A largely helical protein surface that mixes hydrophobic side chains with charges of both signs poses an awkward chemical problem: a binder must cover the nonpolar groups while leaving each polar one either a partner or access to water. Here that surface belongs to a DNA-binding MarR family transcriptional regulator from Pseudomonadota, and the binder is a nanobody (VHH).

Target sequence: MTETVQRARESELVLSEFVPFRLSVLSNTVSEGIAAQYRERFGLTIPQWRVIAVLGQSPDLAAKAIAARTAMDKVAVSRAVAGLLEAGRIERRVSPADGRSSRLSLTEAGRAIYDEVAVIARSYEAELLSVLSGKEREVLNRMLDRLAKQASPSGLW

Starting nanobody: QVQLVESGGGLVQAGGSLRLSCAASRRTFSVHLMAWFRQAPGKEREFVAKIGLRIGTTTYGDSVKGRFTISRDKGKNTVYLQMDSLKPEDTAVYYCAALAEQGSGLSPEEYNYWGQGTQVTVSS

Modelled complex:
């Protein structure tokens, strides 16, 4: 009875040892730490910043592409986009090649916000990673790339 | 483009205390670490302490752990080194440094900006 109970307990999902949960907690912790430094200054939510960040790298994206790149659901993207459009931080244009879809890009105001928050985000990252050696950082990046491919073998990423 | 100015050095008896300050001349948006190093005559620069400017992590060299405390004044772009239980071995020129590049911040070669240094002398 004691041995069987211990074996059943050993098969439990221990969240503190479960890599997907550990990654989720770390990601949320970092996202909140960065957001604490831009939220009040720019009136930005985390979802809005993620949209801005993606558009800062790749302009002229449909909402579907933004959702895929930010790992946000469709409703969250729609709300963030609506708020950014109302604030004049992004703009919508109809695609010449596809008249049924609209494409989103940063405005001049949105680009200015991107540039300032990107510095905050990069300096946060530099401090976070300062506990790792250069070699450890390289290994971490390779492991993240490998896990991302394994979790999304069709290249959804 | 960032200038660092140290103050607070001086002469103190063993067992005494000093507080060093390092003021940054401008906003340091890209700087993520500030640190203190020290250099005694004939020795290489030694890491003393560092503090992160975004998260607030602190790290101390083994020889000063428990005696020195690094802190910052977020509003004034100023970093402090509180030095307690000072020993003659702590006698050195103390330098403030700032890191904008990636790095652990433990090696002097990693730092982009340096102050002029302030002398700390601990008499026995």
């Amino acid at each position: 009875m004691t041995e069987t109970v211990q074996r059943a307990r050993e098969s439990e999902l221990v969240l503190s040892e479960f890599v997907p949960f550990r990654l989720s907690v770390l990601s949320n912790t970092v996202s909140e730490g960065i957001a604490a430094q831009y939220r009040e200054r720019f009136g930005l939510t985390i979802p809005q910043w993620r949209v801005i960040a993606v558009l800062g790298q790749s302009p002229d994206l449909a909402a579907k592409a933004i959702a895929a790149r930010t790992a946000m659901d469709k409703v969250a993207v729609s709300r963030a986009v609506a708020g950014l459009l109302e604030a004049g931080r992004i703009e919508r244009r109809v695609s010449p090649a596809d008249g049924r879809s609209s494409r989103l890009s940063l405005t001049e105001a949105g680009r200015a916000i991107y540039d300032e928050v990107a510095v905050i985000a990069r300096s946060y990252e530099a401090e976070l990673l300062s506990v790792l050696s250069g070699k450890e950082r390289e290994v971490l990046n390779r492991m993240l790339d490998r896990l991302a491919k394994q979790a999304s073998p069709s290249g959804l990423w | 483009q960032v200038q660092l100015v140290e103050s607070g050095g001086g002469l103190v008896q063993a067992g005494g205390s000093l507080r060093l300050s390092c003021a940054a001349s401008r906003r340091t948006f890209s700087v993520h670490l500030m640190a203190w190093f020290r250099q005694a005559p004939g020795k290489e620069r030694e890491f003393v302490a560092k503090i992160g400017l975004r998260i607030g992590t602190t790290t101390y060299g083994d020889s000063v752990k428990g005696r020195f405390t690094i802190s910052r004044d977020k509003g004034k772009n100023t970093v402090y080194l509180q030095m307690d239980s000072l020993k003659p071995e702590d006698t050195a020129v103390y330098y403030c440094a700032a890191l904008a590049e990636q790095g652990s911040g433990l090696s002097p070669e990693e730092y982009n900006y340096w102050g002029q240094g302030t002398q700390v002398t601990v008499s026995s």

The structures, and whether each swap strengthens, weakens or preserves binding, are computed rather than measured. Each step modifies the incumbent, the best design so far. Numbering is sequential along each chain and follows no antibody scheme.

## Step 1: F29W

The CDR1 swap F29W is predicted to be harmless, but no improvement. Phenylalanine only grazes target R41, V119 and S123, whereas the larger tryptophan rests against R41. Binder R54 meanwhile loses its packing with target I120, perhaps offsetting that gain. The starting design remains the incumbent.

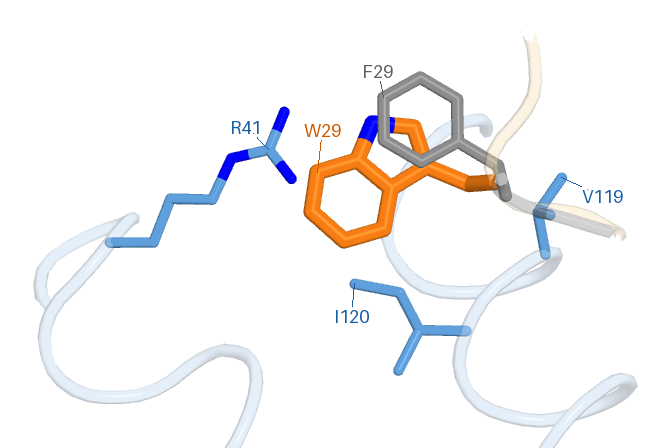
F29W beside target R41, V119 and I120, with the old side chain gray, the new one orange and target residues blue. These views use one predicted model apiece and draw its polar contacts as dashes; the discussion ignores those that don't recur across predictions.

## Step 2: S104E

With S104E in CDR3, computed binding goes up. Serine scarcely reaches target S130 and R137, while glutamate lies against target L132; binder F29 also settles onto target V119. No salt bridge appears, so the benefit may come from length more than charge. This design becomes the incumbent.

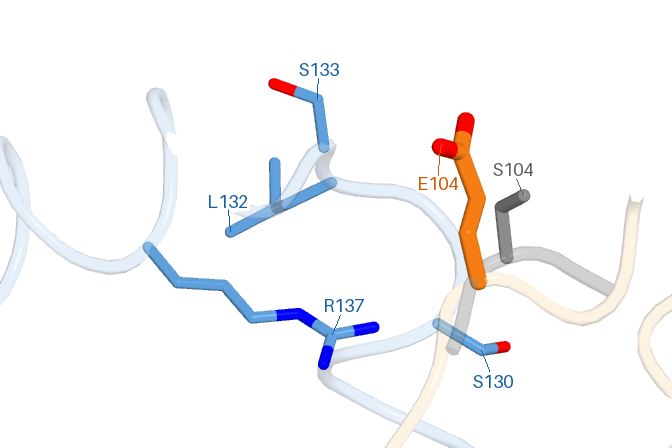
S104E with target S130, L132, S133 and R137.

## Step 3: R54I and E104I

Pairing R54I in CDR2 with E104I in CDR3 makes predicted affinity fall, and neither is kept. In the incumbent, binder R54 hydrogen-bonds to target Q37 and S123 and leans on I120 and Y124, while binder E104 meets target L132. Isoleucine is shorter and lacks a polar tip, but the variant cannot be placed reliably, and the blame cannot be divided.

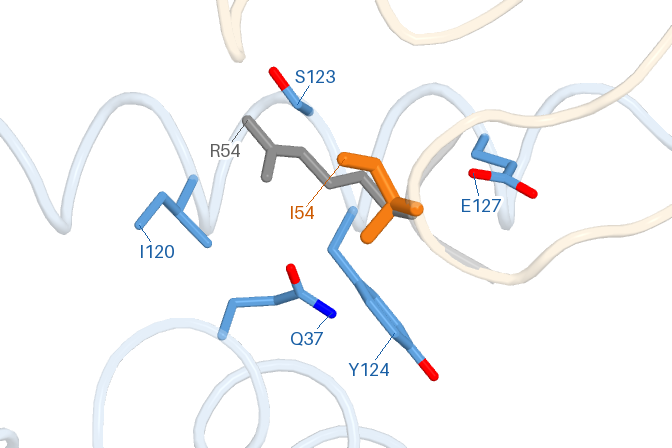
R54I among target Q37, I120, S123, Y124 and E127.

## Step 4: F29D and L106Y

Pairing F29D in CDR1 with L106Y in CDR3 makes predicted affinity rise. Binder position 29 trades packing against target V119 for a salt bridge with R41, contact with I120 and a backbone hydrogen bond to S123. These gains apparently outweigh two close approaches of like charges, binder D29 to target E116 and binder R27 to target R41. Neither residue at 106 touches the target steadily, so aspartate is the likelier contributor, although it is not tested alone. Both swaps are carried forward.

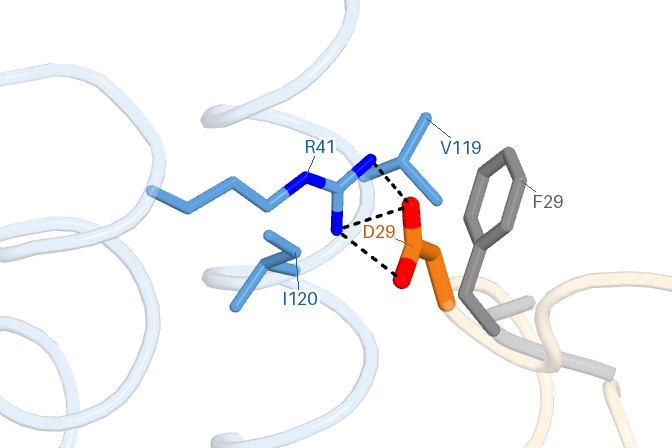
F29D beside target R41, V119 and I120.

## Step 5: G56D and G103F

When G56D in CDR2 accompanies G103F in CDR3, computed binding goes down sharply. Binder D56 retains the backbone hydrogen bond to target E127 but brings an acid near an acid, a plausible penalty. Binder F103 finds no stable partner where glycine brushed target S130, and binder D29 loses its backbone bond to target S123. Either swap could be responsible, and the incumbent stands.

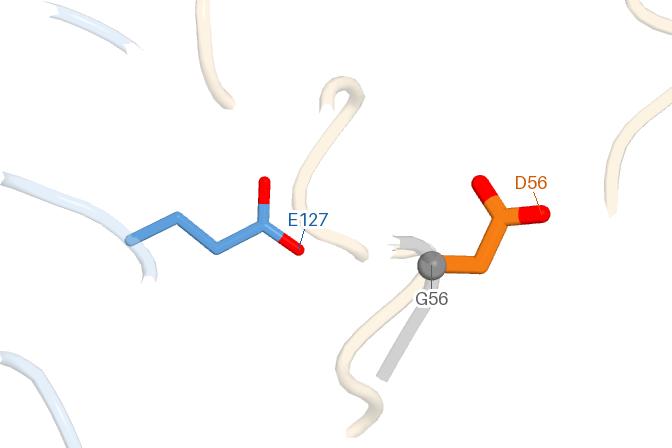
G56D next to target E127.

## Step 6: I55V

Trimming a CDR2 side chain by one carbon, I55V, is predicted to be harmful. Isoleucine fits against target Y124, E127 and L128; valine keeps the first two but no longer reaches L128. Binder T57 also loses its backbone bond to target E127. The hydrophobic patch seems to need the extra length, so isoleucine stays.

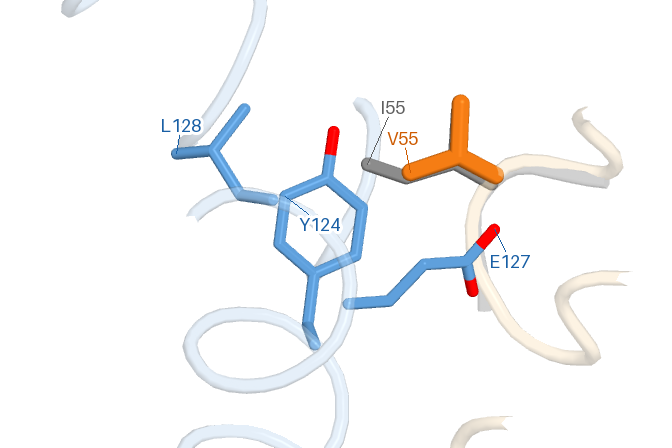
I55V against target Y124, E127 and L128.

## Step 7: L53R and G56S

After the CDR2 swaps L53R and G56S, predicted affinity falls steeply. Both original residues make backbone hydrogen bonds to target E127, and the variant yields no trustworthy complex. A new charge or the loss of glycine's flexibility might disturb the loop that presents those bonds. Both swaps are discarded.

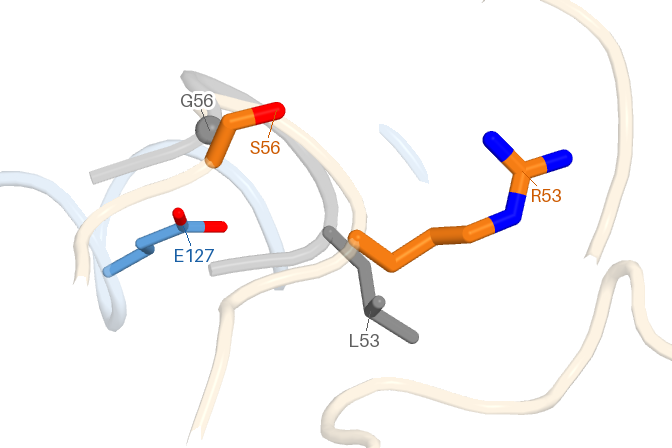
L53R and G56S around target E127.

## Step 8: D29Y and I55S

Together, D29Y in CDR1 and I55S in CDR2 are predicted to be very harmful. One removes the charge that pairs with target R41, the other the hydrocarbon that covers target Y124 and L128. Either loss could matter, but the new binding geometry is too uncertain to interpret. The incumbent is unchanged.

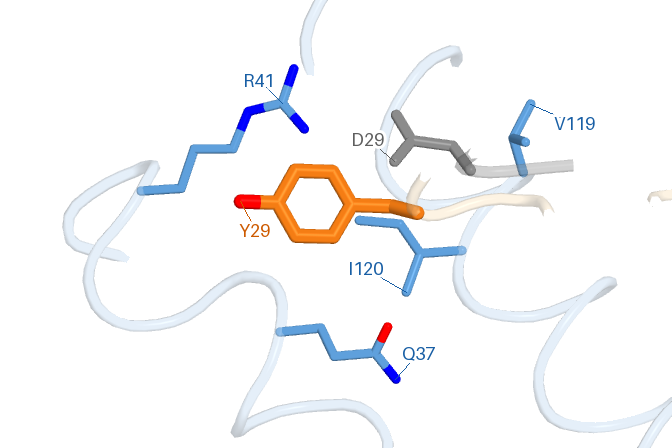
D29Y with target Q37, R41, V119 and I120.

## Step 9: I55R

With I55R alone, computed binding goes far down, and the swap is dropped. No dependable arrangement emerges, but a long, charged side chain is probably ill suited to isoleucine's place against target Y124 and L128. Taken with valine, this suggests that both size and hydrophobicity matter here.

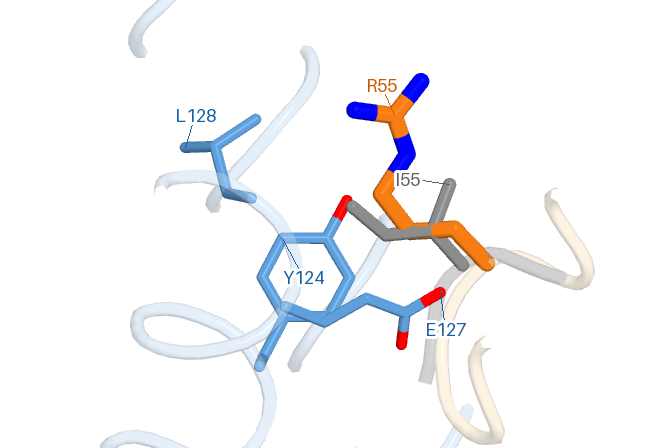
I55R beside target Y124, E127 and L128.

## Step 10: G52R

The CDR2 swap G52R makes predicted affinity fall markedly. Glycine only skims target E127, and although arginine could in principle pair with that acid, the nanobody no longer docks convincingly. There may be no room for so large a side chain, or the loop may need glycine's backbone freedom. Glycine is retained.

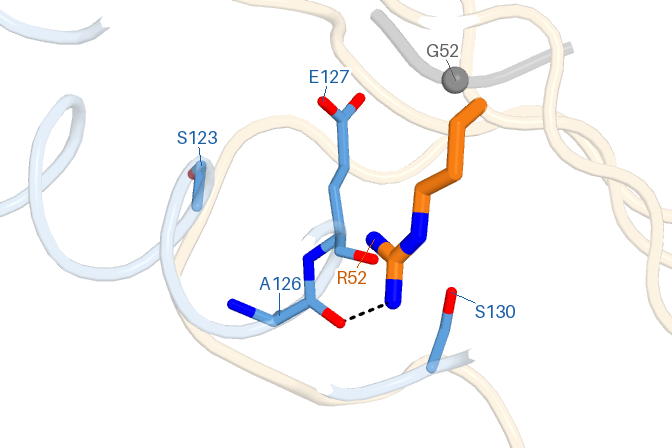
G52R near target S123, A126, E127 and S130.

## Step 11: H32Y and R54Y

With H32Y in CDR1 and R54Y in CDR2, computed binding goes up. Binder Y32 covers target S123, A126 and E127, as histidine did. Binder Y54 gives up arginine's hydrogen bonds to target Q37 and S123, yet still rests on both and on Y124, and keeps the backbone bond to E127. Binder S30 gains a backbone bond to target S123, while binder T57 loses one to target E127. The broad rings may fit the helical surface better, though their separate contributions are unknown. Both enter the incumbent.

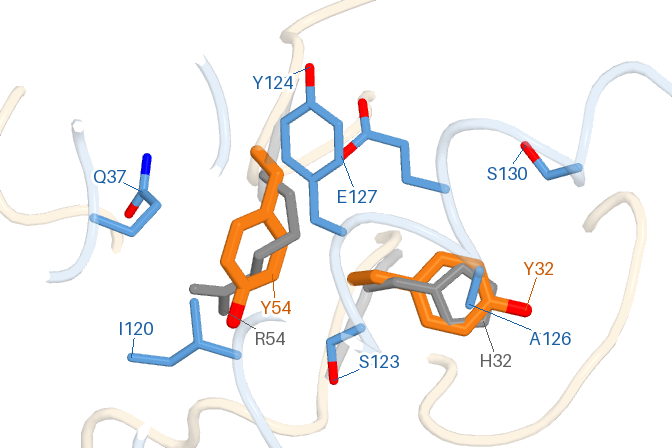
R54Y and H32Y with target Q37, I120, S123, Y124, A126, E127 and S130.

## Step 12: L53Y and Y54M

The adjacent CDR2 swaps L53Y and Y54M are predicted to be strongly harmful. Methionine keeps tyrosine's contacts and adds target I120, but binder Y53 loses leucine's backbone bond to target E127. The nanobody shifts: its D29 leaves target I120, and its D29 and S30 lose their backbone bonds to target S123. New contacts between binder T57 and target E127 apparently cannot compensate, and neither swap survives.

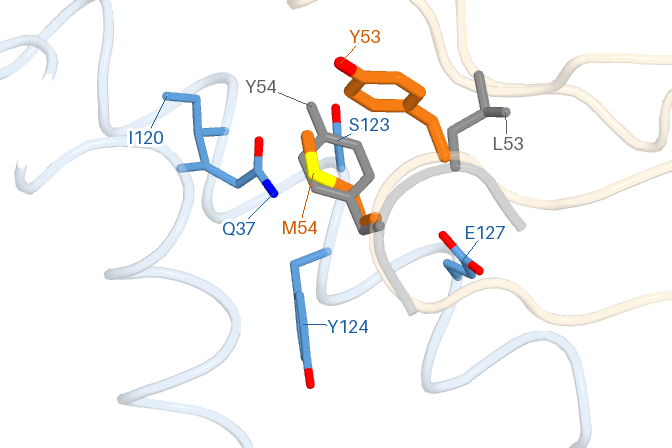
Y54M and L53Y among target Q37, I120, S123, Y124 and E127.

## Step 13: Q102R

Predicted affinity holds roughly steady with Q102R in CDR3. A hydrogen bond to target R137 gives way to two positive charges in close proximity, so the contacts do not explain the tolerance. Water may screen the pair. The incumbent keeps glutamine.

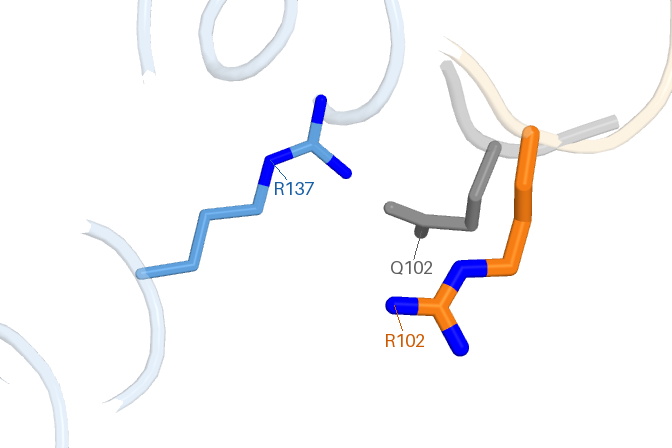
Q102R next to target R137.

## Step 14: Y32N

On making Y32N in CDR1, computed binding goes down substantially. Asparagine hydrogen-bonds to target S123 but forfeits the ring's packing across S123, A126 and E127. As in step 12, the nanobody moves, its D29 and S30 lose their backbone bonds to target S123, and its T57 gains contacts with target E127. A ring, whether histidine or tyrosine, seems to help seat CDR1. Tyrosine stays.

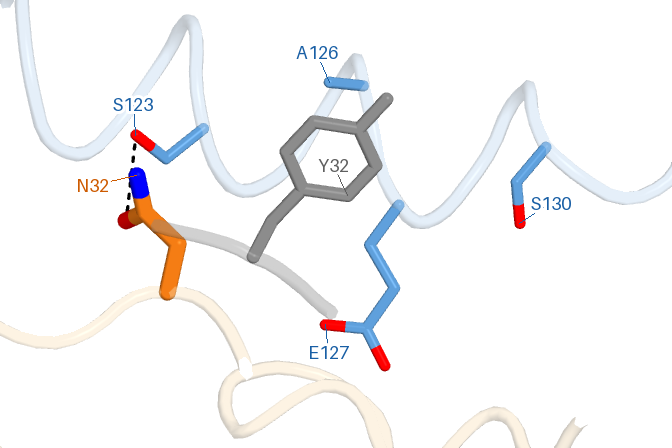
Y32N against target S123, A126, E127 and S130.

## Step 15: E104R

Reversing a CDR3 charge with E104R is predicted to be helpful. Glutamate lies against target L132 and S133; arginine preserves that packing, extends it to S130, and hydrogen-bonds to the backbone of S130, V131 and L132. A target helix ends here, and its exposed carbonyls probably suit arginine's donors better than a carboxylate. The swap is kept.

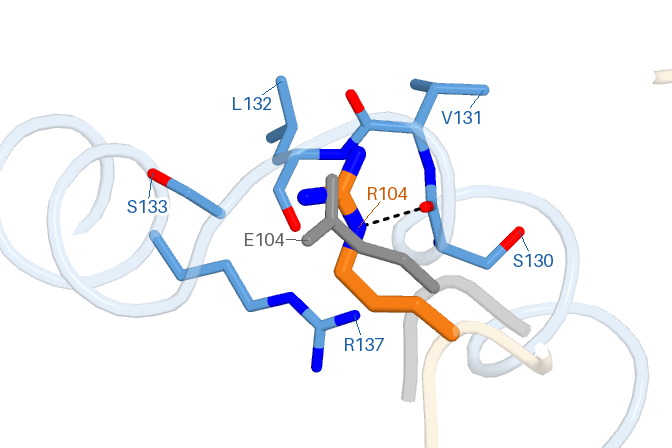
E104R with target S130, V131, L132, S133 and R137.

## What the predictions favor

The design from step 15 is the best overall, carrying F29D, H32Y, R54Y, S104R and L106Y relative to the start. Its computed binding is far above the starting nanobody's, and its interface is predicted with confidence.

Final nanobody: QVQLVESGGGLVQAGGSLRLSCAASRRTDSVYLMAWFRQAPGKEREFVAKIGLYIGTTTYGDSVKGRFTISRDKGKNTVYLQMDSLKPEDTAVYYCAALAEQGRGYSPEEYNYWGQGTQVTVSS

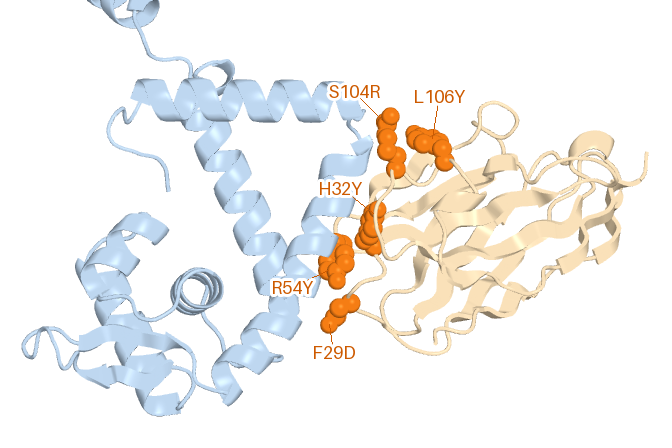
The final complex, with the target pale blue, the binder pale orange and side chains that differ from the start as orange spheres.

The predictions favor a CDR2 whose backbone, from residue 53 to 56, hydrogen-bonds to target E127. Within that loop they favor isoleucine at 55, reaching target Y124 and L128, and a large side chain such as tyrosine at 54, spanning target Q37, S123 and Y124. CDR1 fares best with a ring at 32 lying along the target helix and an acid at 29 facing target R41, although the gains at 29, 32 and 54 all come from paired swaps. In CDR3, position 104 suits a long hydrogen-bond donor that reaches the target backbone at the helix end, while 102 accepts glutamine or arginine and 106 makes no steady contact.

The predictions argue against a smaller or charged residue at binder position 55, a small polar one at 32, and arginine in place of G52. More tentatively, because these positions change only in pairs, they also favor leaving binder L53 and G56 intact, preserving the loop around target E127.